Scientist: The target is the RNA polymerase sigma-70 region 2 domain-containing protein from a Gemmatimonadota bacterium, and the binder is a nanobody. What makes this site hard?

Target sequence: MARTEGRGMPQHNRALPDRTLLEWVAGGDAAALRELEQRHGTSVYALAYGIVIDPGEADAVVAETFAYVWLSAARFVETANTSVATWLGEITRSRARAVLLSREWAGGWSPLERAADFMTS

Starting binder: QVQLQESGGGLVQPGGSLRLSCAASGSLSFLDSAGWYRQAPGKQREPVAISLGLGRILYAEPVKGRFTISRDNAQNKVYLQMNSLKPEDTAVYYCWLLRASGDGDSWGQGTQVTVSS

Folding the sequences together gives this model.
């Protein structure tokens, strides 16, 4: 039993900046990652869904986004000149677009302009 | 806005090789997708090779094993090495970039590749 449930811990975590949570993630703190997921998960899902337009694929993109955060937190902390929220958006677009391109590639290639027209209007 | 400039096209004999280069006016990151499309006269533009964000690479079936995409994000370059060229590879080749930042895609002006004896 790691410790008794910290009844005030969620409030302490909610007060910490995203960058501080990410530094803890880089040190292996899974609870810090869970807090980032709680703060940003809805917006990451909305962005992913807006690209793939499939709930299951959007769920997968969300999971993959935060898996990448886990693996890459240290690099971001060392080199960051953008906000964590902006970085999350970039990861999410990259994963979602990879899903979309791979789906269209397997079905006989259709130019991305079809997906881009849908997304940009 | 990112501008893309292709180079390296030309006339080559069947079985020959060419290396296409694409220079981007802005930064490339590991999260961006970049690649090459081609269009032969009277045909739709078709994908050739795509380096997806986060590292996955896709090749069109007719070019697998003959073409290799690579990129140098530090120098903002994307490359296409084309080996064992065939007359059916004759087309205008376009560099393509899709930024993770959400700016939409960008296209180069194209470079002609002609494979002919």
């Amino acid at each position: 039993m790691a410790r008794t449930e910290g009844r005030g811990m969620p409030q302490h975590n909610r007060a910490l900046p995203d960058r501080t949570l990410l530094e803890w993630v880089a040190g292996g703190d899974a609870a810090a990652l869970r807090e980032l997921e709680q703060r940003h998960g809805t917006s990451v899902y909305a962005l992913a869904y807006g690209i793939v337009i499939d709930p299951g694929e959007a769920d997968a993109v969300v999971a993959e986004t935060f898996a990448y955060v886990w693996l890459s937190a240290a690099r971001f902390v060392e080199t960051a000149n953008t906000s964590v929220a902006t970085w999350l958006g970039e990861i999410t677009r990259s994963r979602a677009r990879a899903v979309l391109l791979s789906r269209e590639w397997a079905g006989g290639w259709s130019p991305l302009e079809r997906a881009a027209d849908f997304m940009t209007s | 806005q990112v501008q893309l400039q292709e180079s390296g096209g030309g006339l080559v004999q069947p079985g020959g090789s060419l290396r296409l280069s694409c220079a981007a006016s802005g930064s490339l990151s590991f999260l961006d997708s970049a690649g090459w499309y081609r269009q032969a006269p009277g045909k739709q533009r078709e994908p050739v090779a795509i380096s997806l964000g986060l590292g996955r690479i896709l090749y069109a079936e007719p070019v697998k094993g003959r073409f290799t995409i690579s990129r140098d994000n530090a120098q903002n370059k994307v490359y296409l090495q084309m080996n064992s060229l065939k007359p059916e590879d004759t087309a205008v080749y376009y560099c393509w970039l899709l930024r993770a930042s959400g700016d939409g895609d960008s296209w180069g002006q194209g470079t002609q590749v002609t494979v002919s004896s």

Colleague: The site is mostly helical and mixes two chemistries. Greasy and aromatic residues, the target's Y68, I91, L101 and W105, sit among charged ones: E90, R93, R95 and R97. A binder has to cover the first group without stranding the second. Binder numbering here simply runs along the chain. Both the structures and the direction of every binding change are computed predictions, with no measurement behind them.

Scientist: Where does the starting binder touch?

Colleague: In CDR1, L31 nestles against the target's Y68, E90, I91 and S94, and its backbone hydrogen-bonds to S94. In CDR2, I50 and L58 lie against W105, the backbone of Y59 hydrogen-bonds to W105, L52 covers A98 and L101, and L54 meets Y68 and R95. In CDR3, L98 rests on R97, while A100 touches E90 and its backbone bonds to R93.

Scientist: The first step is L31→Y in CDR1. What does a larger, partly polar ring do there?

Colleague: It is a poorer predicted binder, so the starting design stays the reference. Y31 gains side-chain hydrogen bonds to the target's Y68 and W87 and keeps the backbone bond to S94, but loses packing against E90 and S94, and the pose shifts. The likely reason is that the new polar contacts don't repay the lost leucine fit.

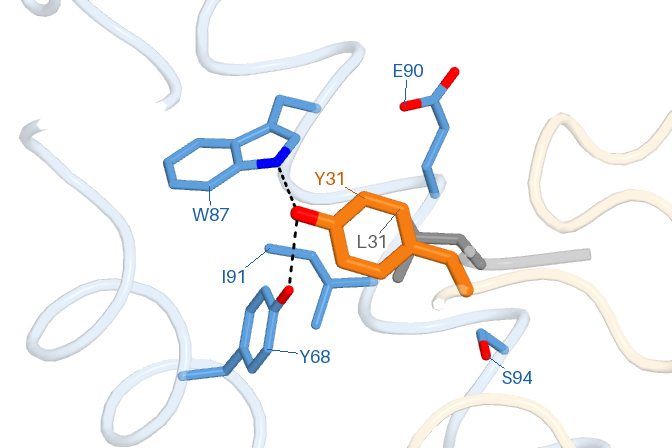
L31→Y, with the old side chain in gray, the new one in orange, and the target's Y68, W87, E90, I91 and S94 in blue. Dashes in these pictures mark polar contacts in a single prediction; the description keeps to bonds found in a majority of the models.

Scientist: Next, two CDR2 substitutions together, I50→L and Y59→L, both beside the target's W105.

Colleague: The modelled interaction gets stronger, and both leucines carry forward into the new reference. Yet the direct contacts hardly change: L50 still lies against W105, and the backbone of residue 59 still bonds to it. The one addition is L54 touching S94. These contacts don't explain the gain, and the pair can't be split into separate credits.

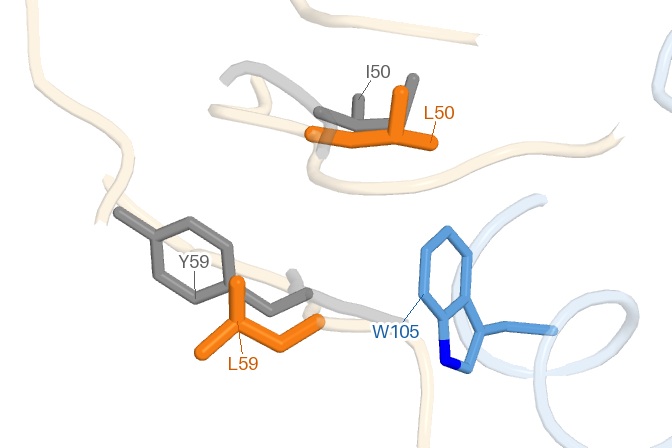
I50→L and Y59→L beside the target's W105.

Scientist: Now L31→V with L52→V, each trimming a leucine to a shorter branched side chain.

Colleague: Predicted binding is sharply reduced, and the reference stands. V31 keeps its backbone bond to S94 but packs only against Y68, losing E90, I91 and S94. V52 still covers A98 and L101. R56 picks up a salt bridge with the target's E64 but gives up its hydrogen bond to S102. Lost reach at 31 is a plausible cause, though this pair alone can't prove it.

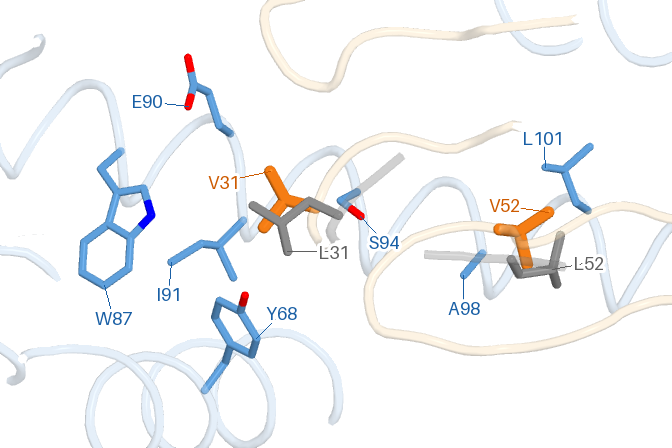
L31→V and L52→V, with the target's Y68, W87, E90, I91, S94, A98 and L101.

Scientist: What about L58→F with L59→M, at the W105 end of CDR2?

Colleague: This pair is predicted to bind more weakly, so both leucines stay. The pose shifts: F58 leaves W105 for the target's G108 and W109, and M59 loses its backbone bond to W105, making only marginal contact with G108. L50 also comes away from W105. The new contact with W109 apparently doesn't make up for a weaker hold on W105, but which substitution is responsible stays open.

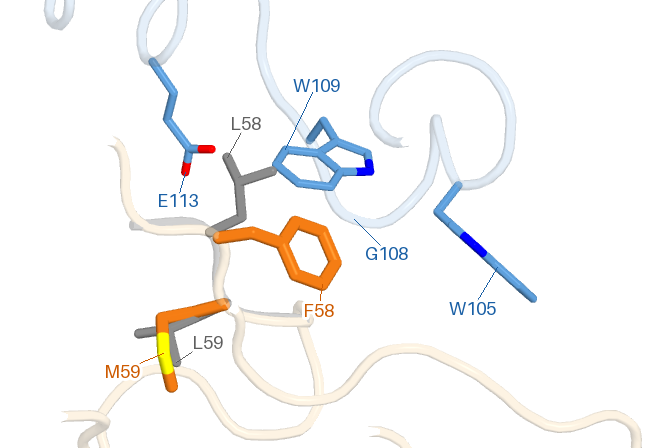
L58→F and L59→M, with the old binder laid onto the new pose and the target's W105, G108, W109 and E113 drawn.

Scientist: Then L31→V by itself, on the same reference.

Colleague: It is predicted to diminish binding by a large margin, and L31 is retained. Only the backbone bond to S94 survives; the side chain's packing against Y68, E90, I91 and S94 is gone, and L54 loses S94 too. So this substitution is enough to cause a large drop without any change at 52. Valine is probably too short to fill the space leucine occupies.

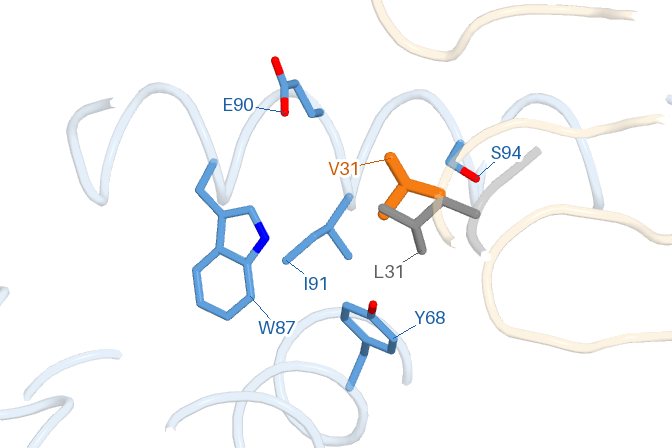
L31→V alone, with the target's Y68, W87, E90, I91 and S94.

Scientist: Moving to CDR3: L98→Y, where the leucine rests on the target's R97.

Colleague: Predicted binding is improved, and Y98 joins the reference. Y98 still packs against R97, while the pose shifts around it: the binder's D105 forms a salt bridge with R97, and W96 reaches L101. There are losses as well, including L52's contact with L101 and the backbone bond from R99 to R97. An aromatic ring can stack well on an arginine, which may be part of the gain.

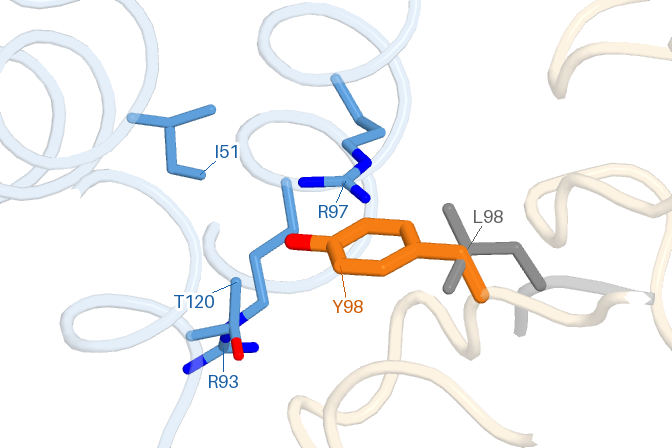
L98→Y, with the target's I51, R93, R97 and T120.

Scientist: Back to position 31, with L31→F: greasy like leucine, but bulkier.

Colleague: The modelled interaction becomes much weaker, and leucine remains. F31 still touches Y68, I91 and S94, and its backbone now bonds to both S94 and R95, but E90 is lost and the pose shifts. The binder's R56 gains a salt bridge with E64 yet ends up near R95, a like charge. The ring is probably too big for the leucine's place, so greasiness alone is not enough.

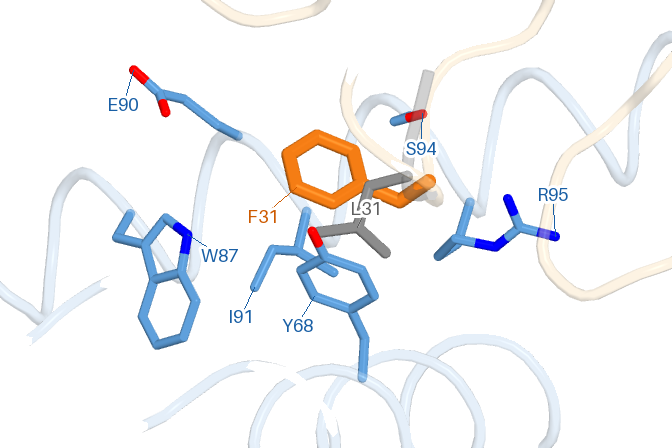
L31→F, with the old binder laid onto the new pose and the target's Y68, W87, E90, I91, S94 and R95 drawn.

Scientist: L50→E puts a negative charge against W105. Does the contact survive?

Colleague: The contact survives, but the variant is a far poorer predicted binder, and L50 stays. E50 still lies against W105, so a contact list alone would miss the problem. The inference is that a charged side chain pays to give up water beside a greasy tryptophan, where leucine does not.

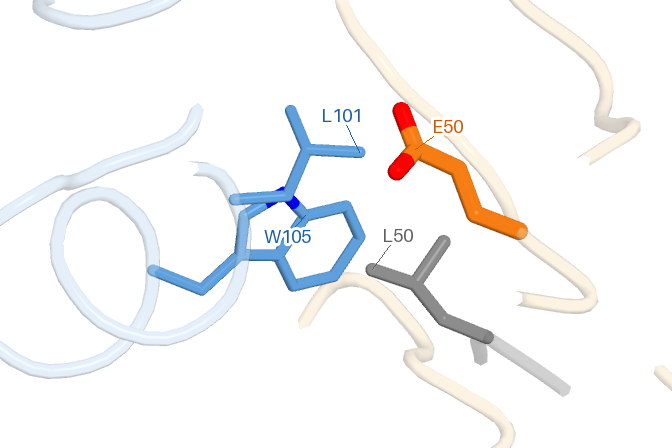
L50→E, with the target's L101 and W105.

Scientist: A100→R swaps a tiny CDR3 side chain for a long, positive one, near both E90 and R93 of the target.

Colleague: Predicted binding falls steeply, and A100 is kept. In the reference, A100 touches E90 and its backbone bonds to R93; with arginine, the model settles on no reliable binding arrangement, so there are no new contacts to read. Bulk and a positive charge close to R93 are the likely trouble, even with E90 nearby.

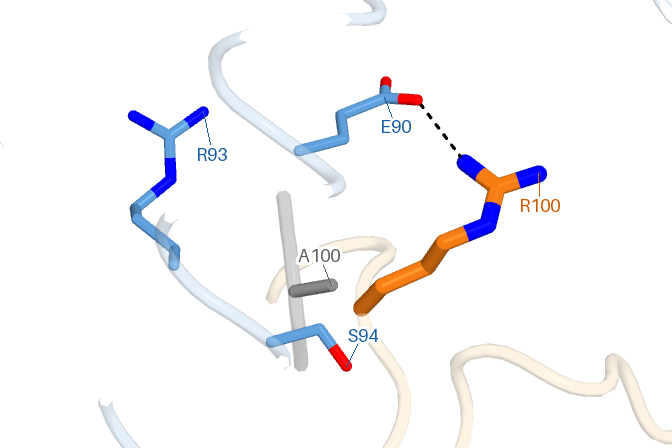
A100→R, with the target's E90, R93 and S94.

Scientist: And L31→N, which is polar and shorter than leucine?

Colleague: It is predicted to bind much more weakly, and the reference is unchanged. Again the modelling gives no dependable placement. Asparagine can't offer the greasy surface that L31 presents to Y68 and I91, which is a reasonable explanation, though no contacts are available to test it.

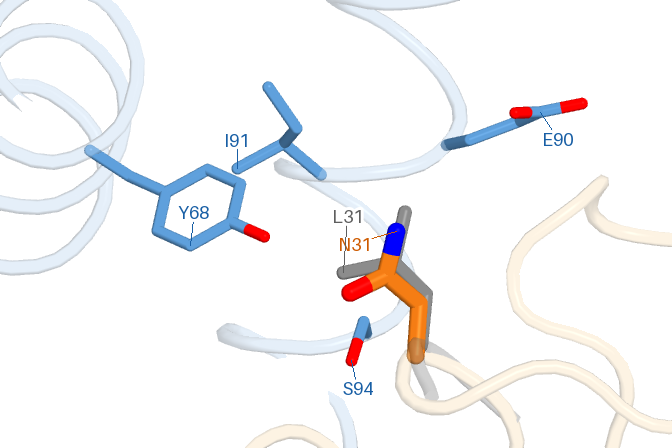
L31→N, laid onto the earlier design's pose, with the target's Y68, E90, I91 and S94.

Scientist: S101→F is next. The serine makes only slight contact with the target's E90 and R93, so is there room for a ring?

Colleague: Apparently not: the substitution is predicted to diminish binding greatly, and S101 remains. No trustworthy pose emerges for F101. A large ring replacing a small side chain at a close-fitting part of CDR3 probably disturbs the fit, but the contacts can't show how.

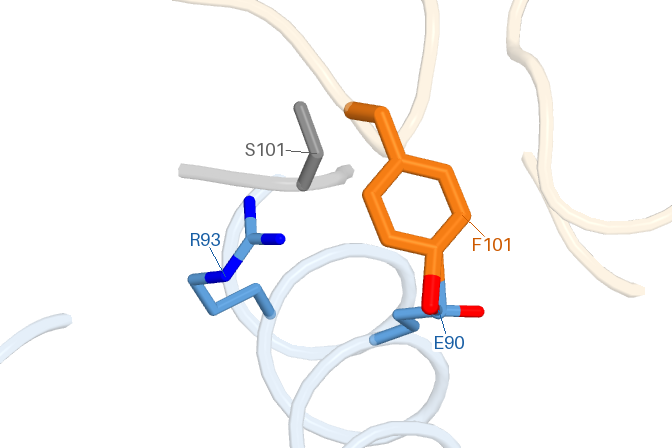
S101→F, with the target's E90 and R93.

Scientist: D105→N keeps the size and removes the charge. What happens to the salt bridge with R97?

Colleague: It disappears, and the modelled interaction is much weaker, so D105 stays. N105 makes only a faint contact with the target's S121. Since the two side chains are nearly the same size, the missing negative charge opposite R97 is the most natural explanation.

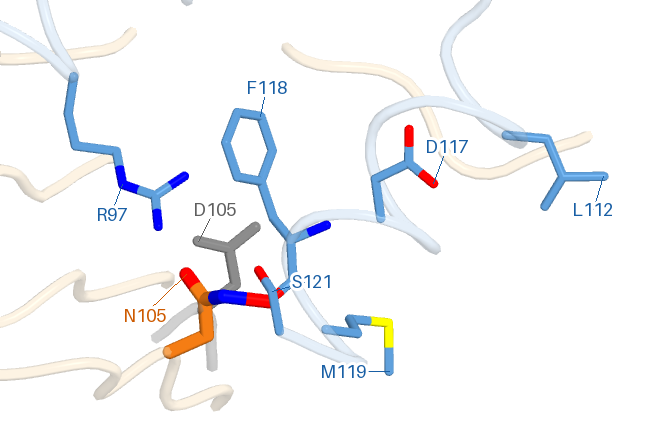
D105→N, with the target's R97, L112, D117, F118, M119 and S121.

Scientist: F30→D, beside L31 in CDR1. The phenylalanine only grazes Y68.

Colleague: This one is predicted to boost binding, and D30 enters the reference. D30 itself makes no lasting contact with the target. Instead the pose shifts: L50 and L52 both reach L101, and the backbone of G53 bonds to R95. Little was lost at position 30, so the benefit seems to come from contacts elsewhere; why aspartate brings them about isn't clear.

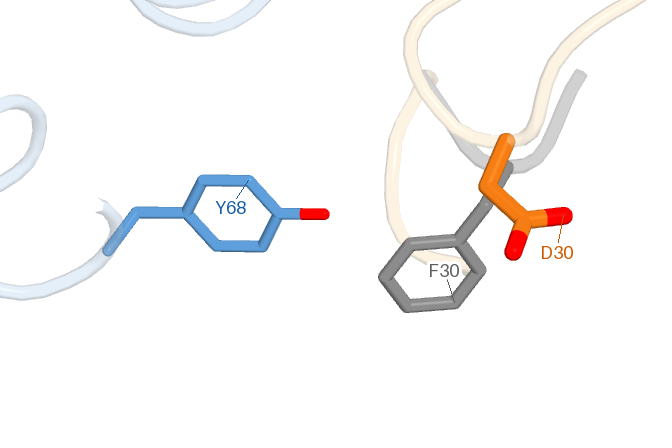
F30→D, with the target's Y68.

Scientist: Now Y98→L, restoring the original leucine in the current background, where Y98 touches both R93 and R97.

Colleague: Predicted binding is strongly reduced, and Y98 is kept. L98 still touches R97 but loses R93, the salt bridge between D105 and R97 breaks, and L50 leaves L101. A backbone bond from R99 to R97 returns without rescuing the design. Leucine offers no aromatic face to the arginines, which agrees with the earlier gain from tyrosine.

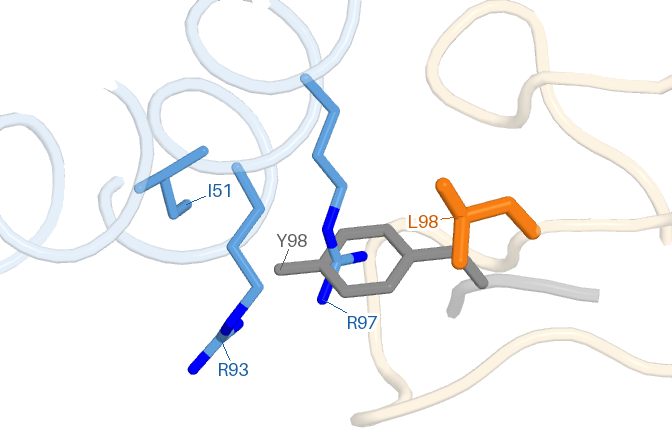
Y98→L, with the target's I51, R93 and R97.

Scientist: L31→M with R56→N: a flexible greasy side chain in CDR1, and a shorter, uncharged one in CDR2.

Colleague: The pair is a poorer predicted binder, and neither substitution is adopted. M31 keeps E90, I91 and the backbone bond to S94, but loses its packing against Y68 and S94. N56 loses the hydrogen bond that R56 makes to S102, and the pose shifts. Either loss could matter, and nothing here separates them.

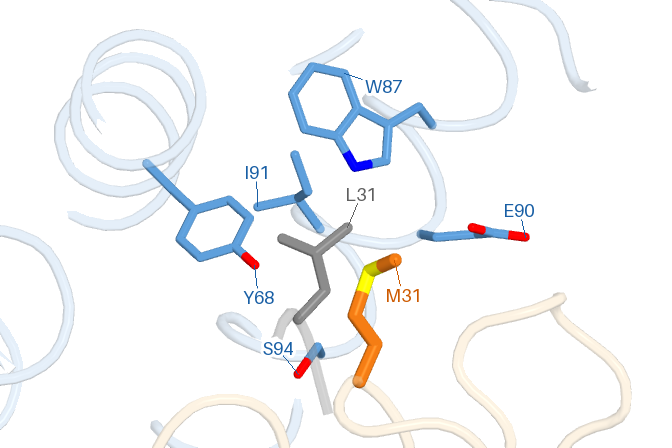
The L31→M side of the pair, with the target's Y68, W87, E90, I91 and S94.

Scientist: And Y98→V, smaller still?

Colleague: The modelled interaction is again far weaker, and Y98 holds its place. V98 touches only R97. The pose shifts, D105 loses its salt bridge, L50 loses L101, and G53 loses its backbone bond to R95. New contacts from S101 to E90, and from the backbones of R99 and G102 to R97, don't compensate. As with leucine, the missing ring is the likely cause.

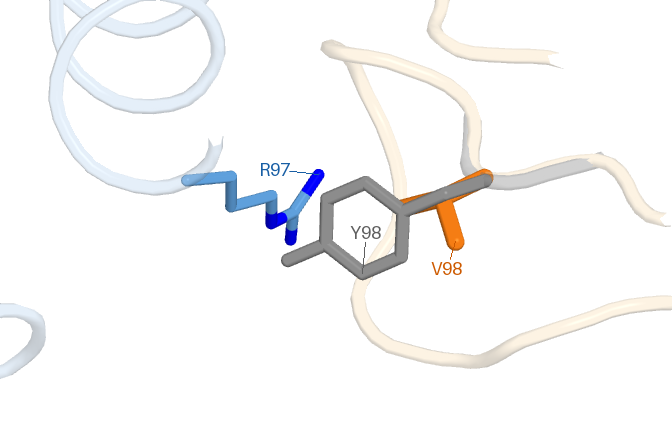
Y98→V, with the old binder laid onto the new pose and the target's R97 drawn.

Scientist: So which design is best overall?

Colleague: The one reached with F30→D, which also carries I50→L, Y59→L and L98→Y. It is predicted to bind far more tightly than the starting design.

Final binder: QVQLQESGGGLVQPGGSLRLSCAASGSLSDLDSAGWYRQAPGKQREPVALSLGLGRILLAEPVKGRFTISRDNAQNKVYLQMNSLKPEDTAVYYCWLYRASGDGDSWGQGTQVTVSS

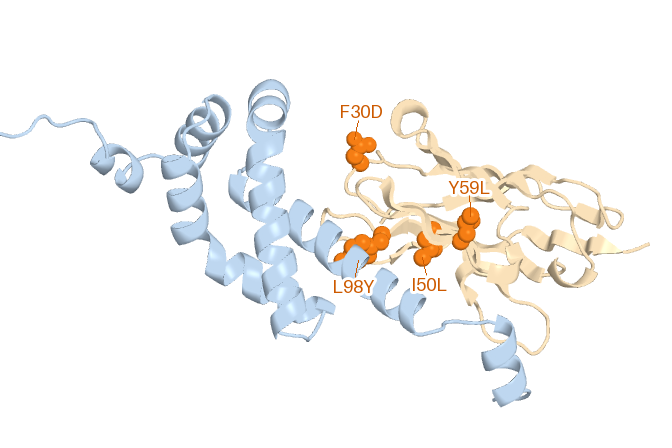
The whole final complex, with the target in pale blue, the binder in pale orange, and the side chains that differ from the start as orange spheres.

Scientist: What does this target want from a binder?

Colleague: The predictions favor leucine at 31, filling the space by the target's Y68, E90, I91 and S94. Valine, asparagine, phenylalanine and tyrosine all do worse there, and methionine does too, though only alongside R56→N. At 50, they favor a greasy side chain against W105 and L101, and never a glutamate. L58 and L59 are worth keeping as a pair, since their joint replacement weakens the hold on W105.

In CDR3, they favor tyrosine at 98 over leucine or valine, to cover R93 and R97, and a true negative charge at 105 to pair with R97. Positions 100 and 101 should stay small: arginine at the first and phenylalanine at the second both cost dearly. At 30, aspartate beats phenylalanine without touching the target itself.

Scientist: And what stays unsettled?

Colleague: The separate effects of I50→L and Y59→L, and whether 52 or 56 tolerates change, because those were only altered in pairs. The broader caution is that a surviving contact is no guarantee: E50 keeps W105, and F31 keeps most of its neighbors, yet both are predicted to bind much more weakly. Size and charge have to suit the spot as well.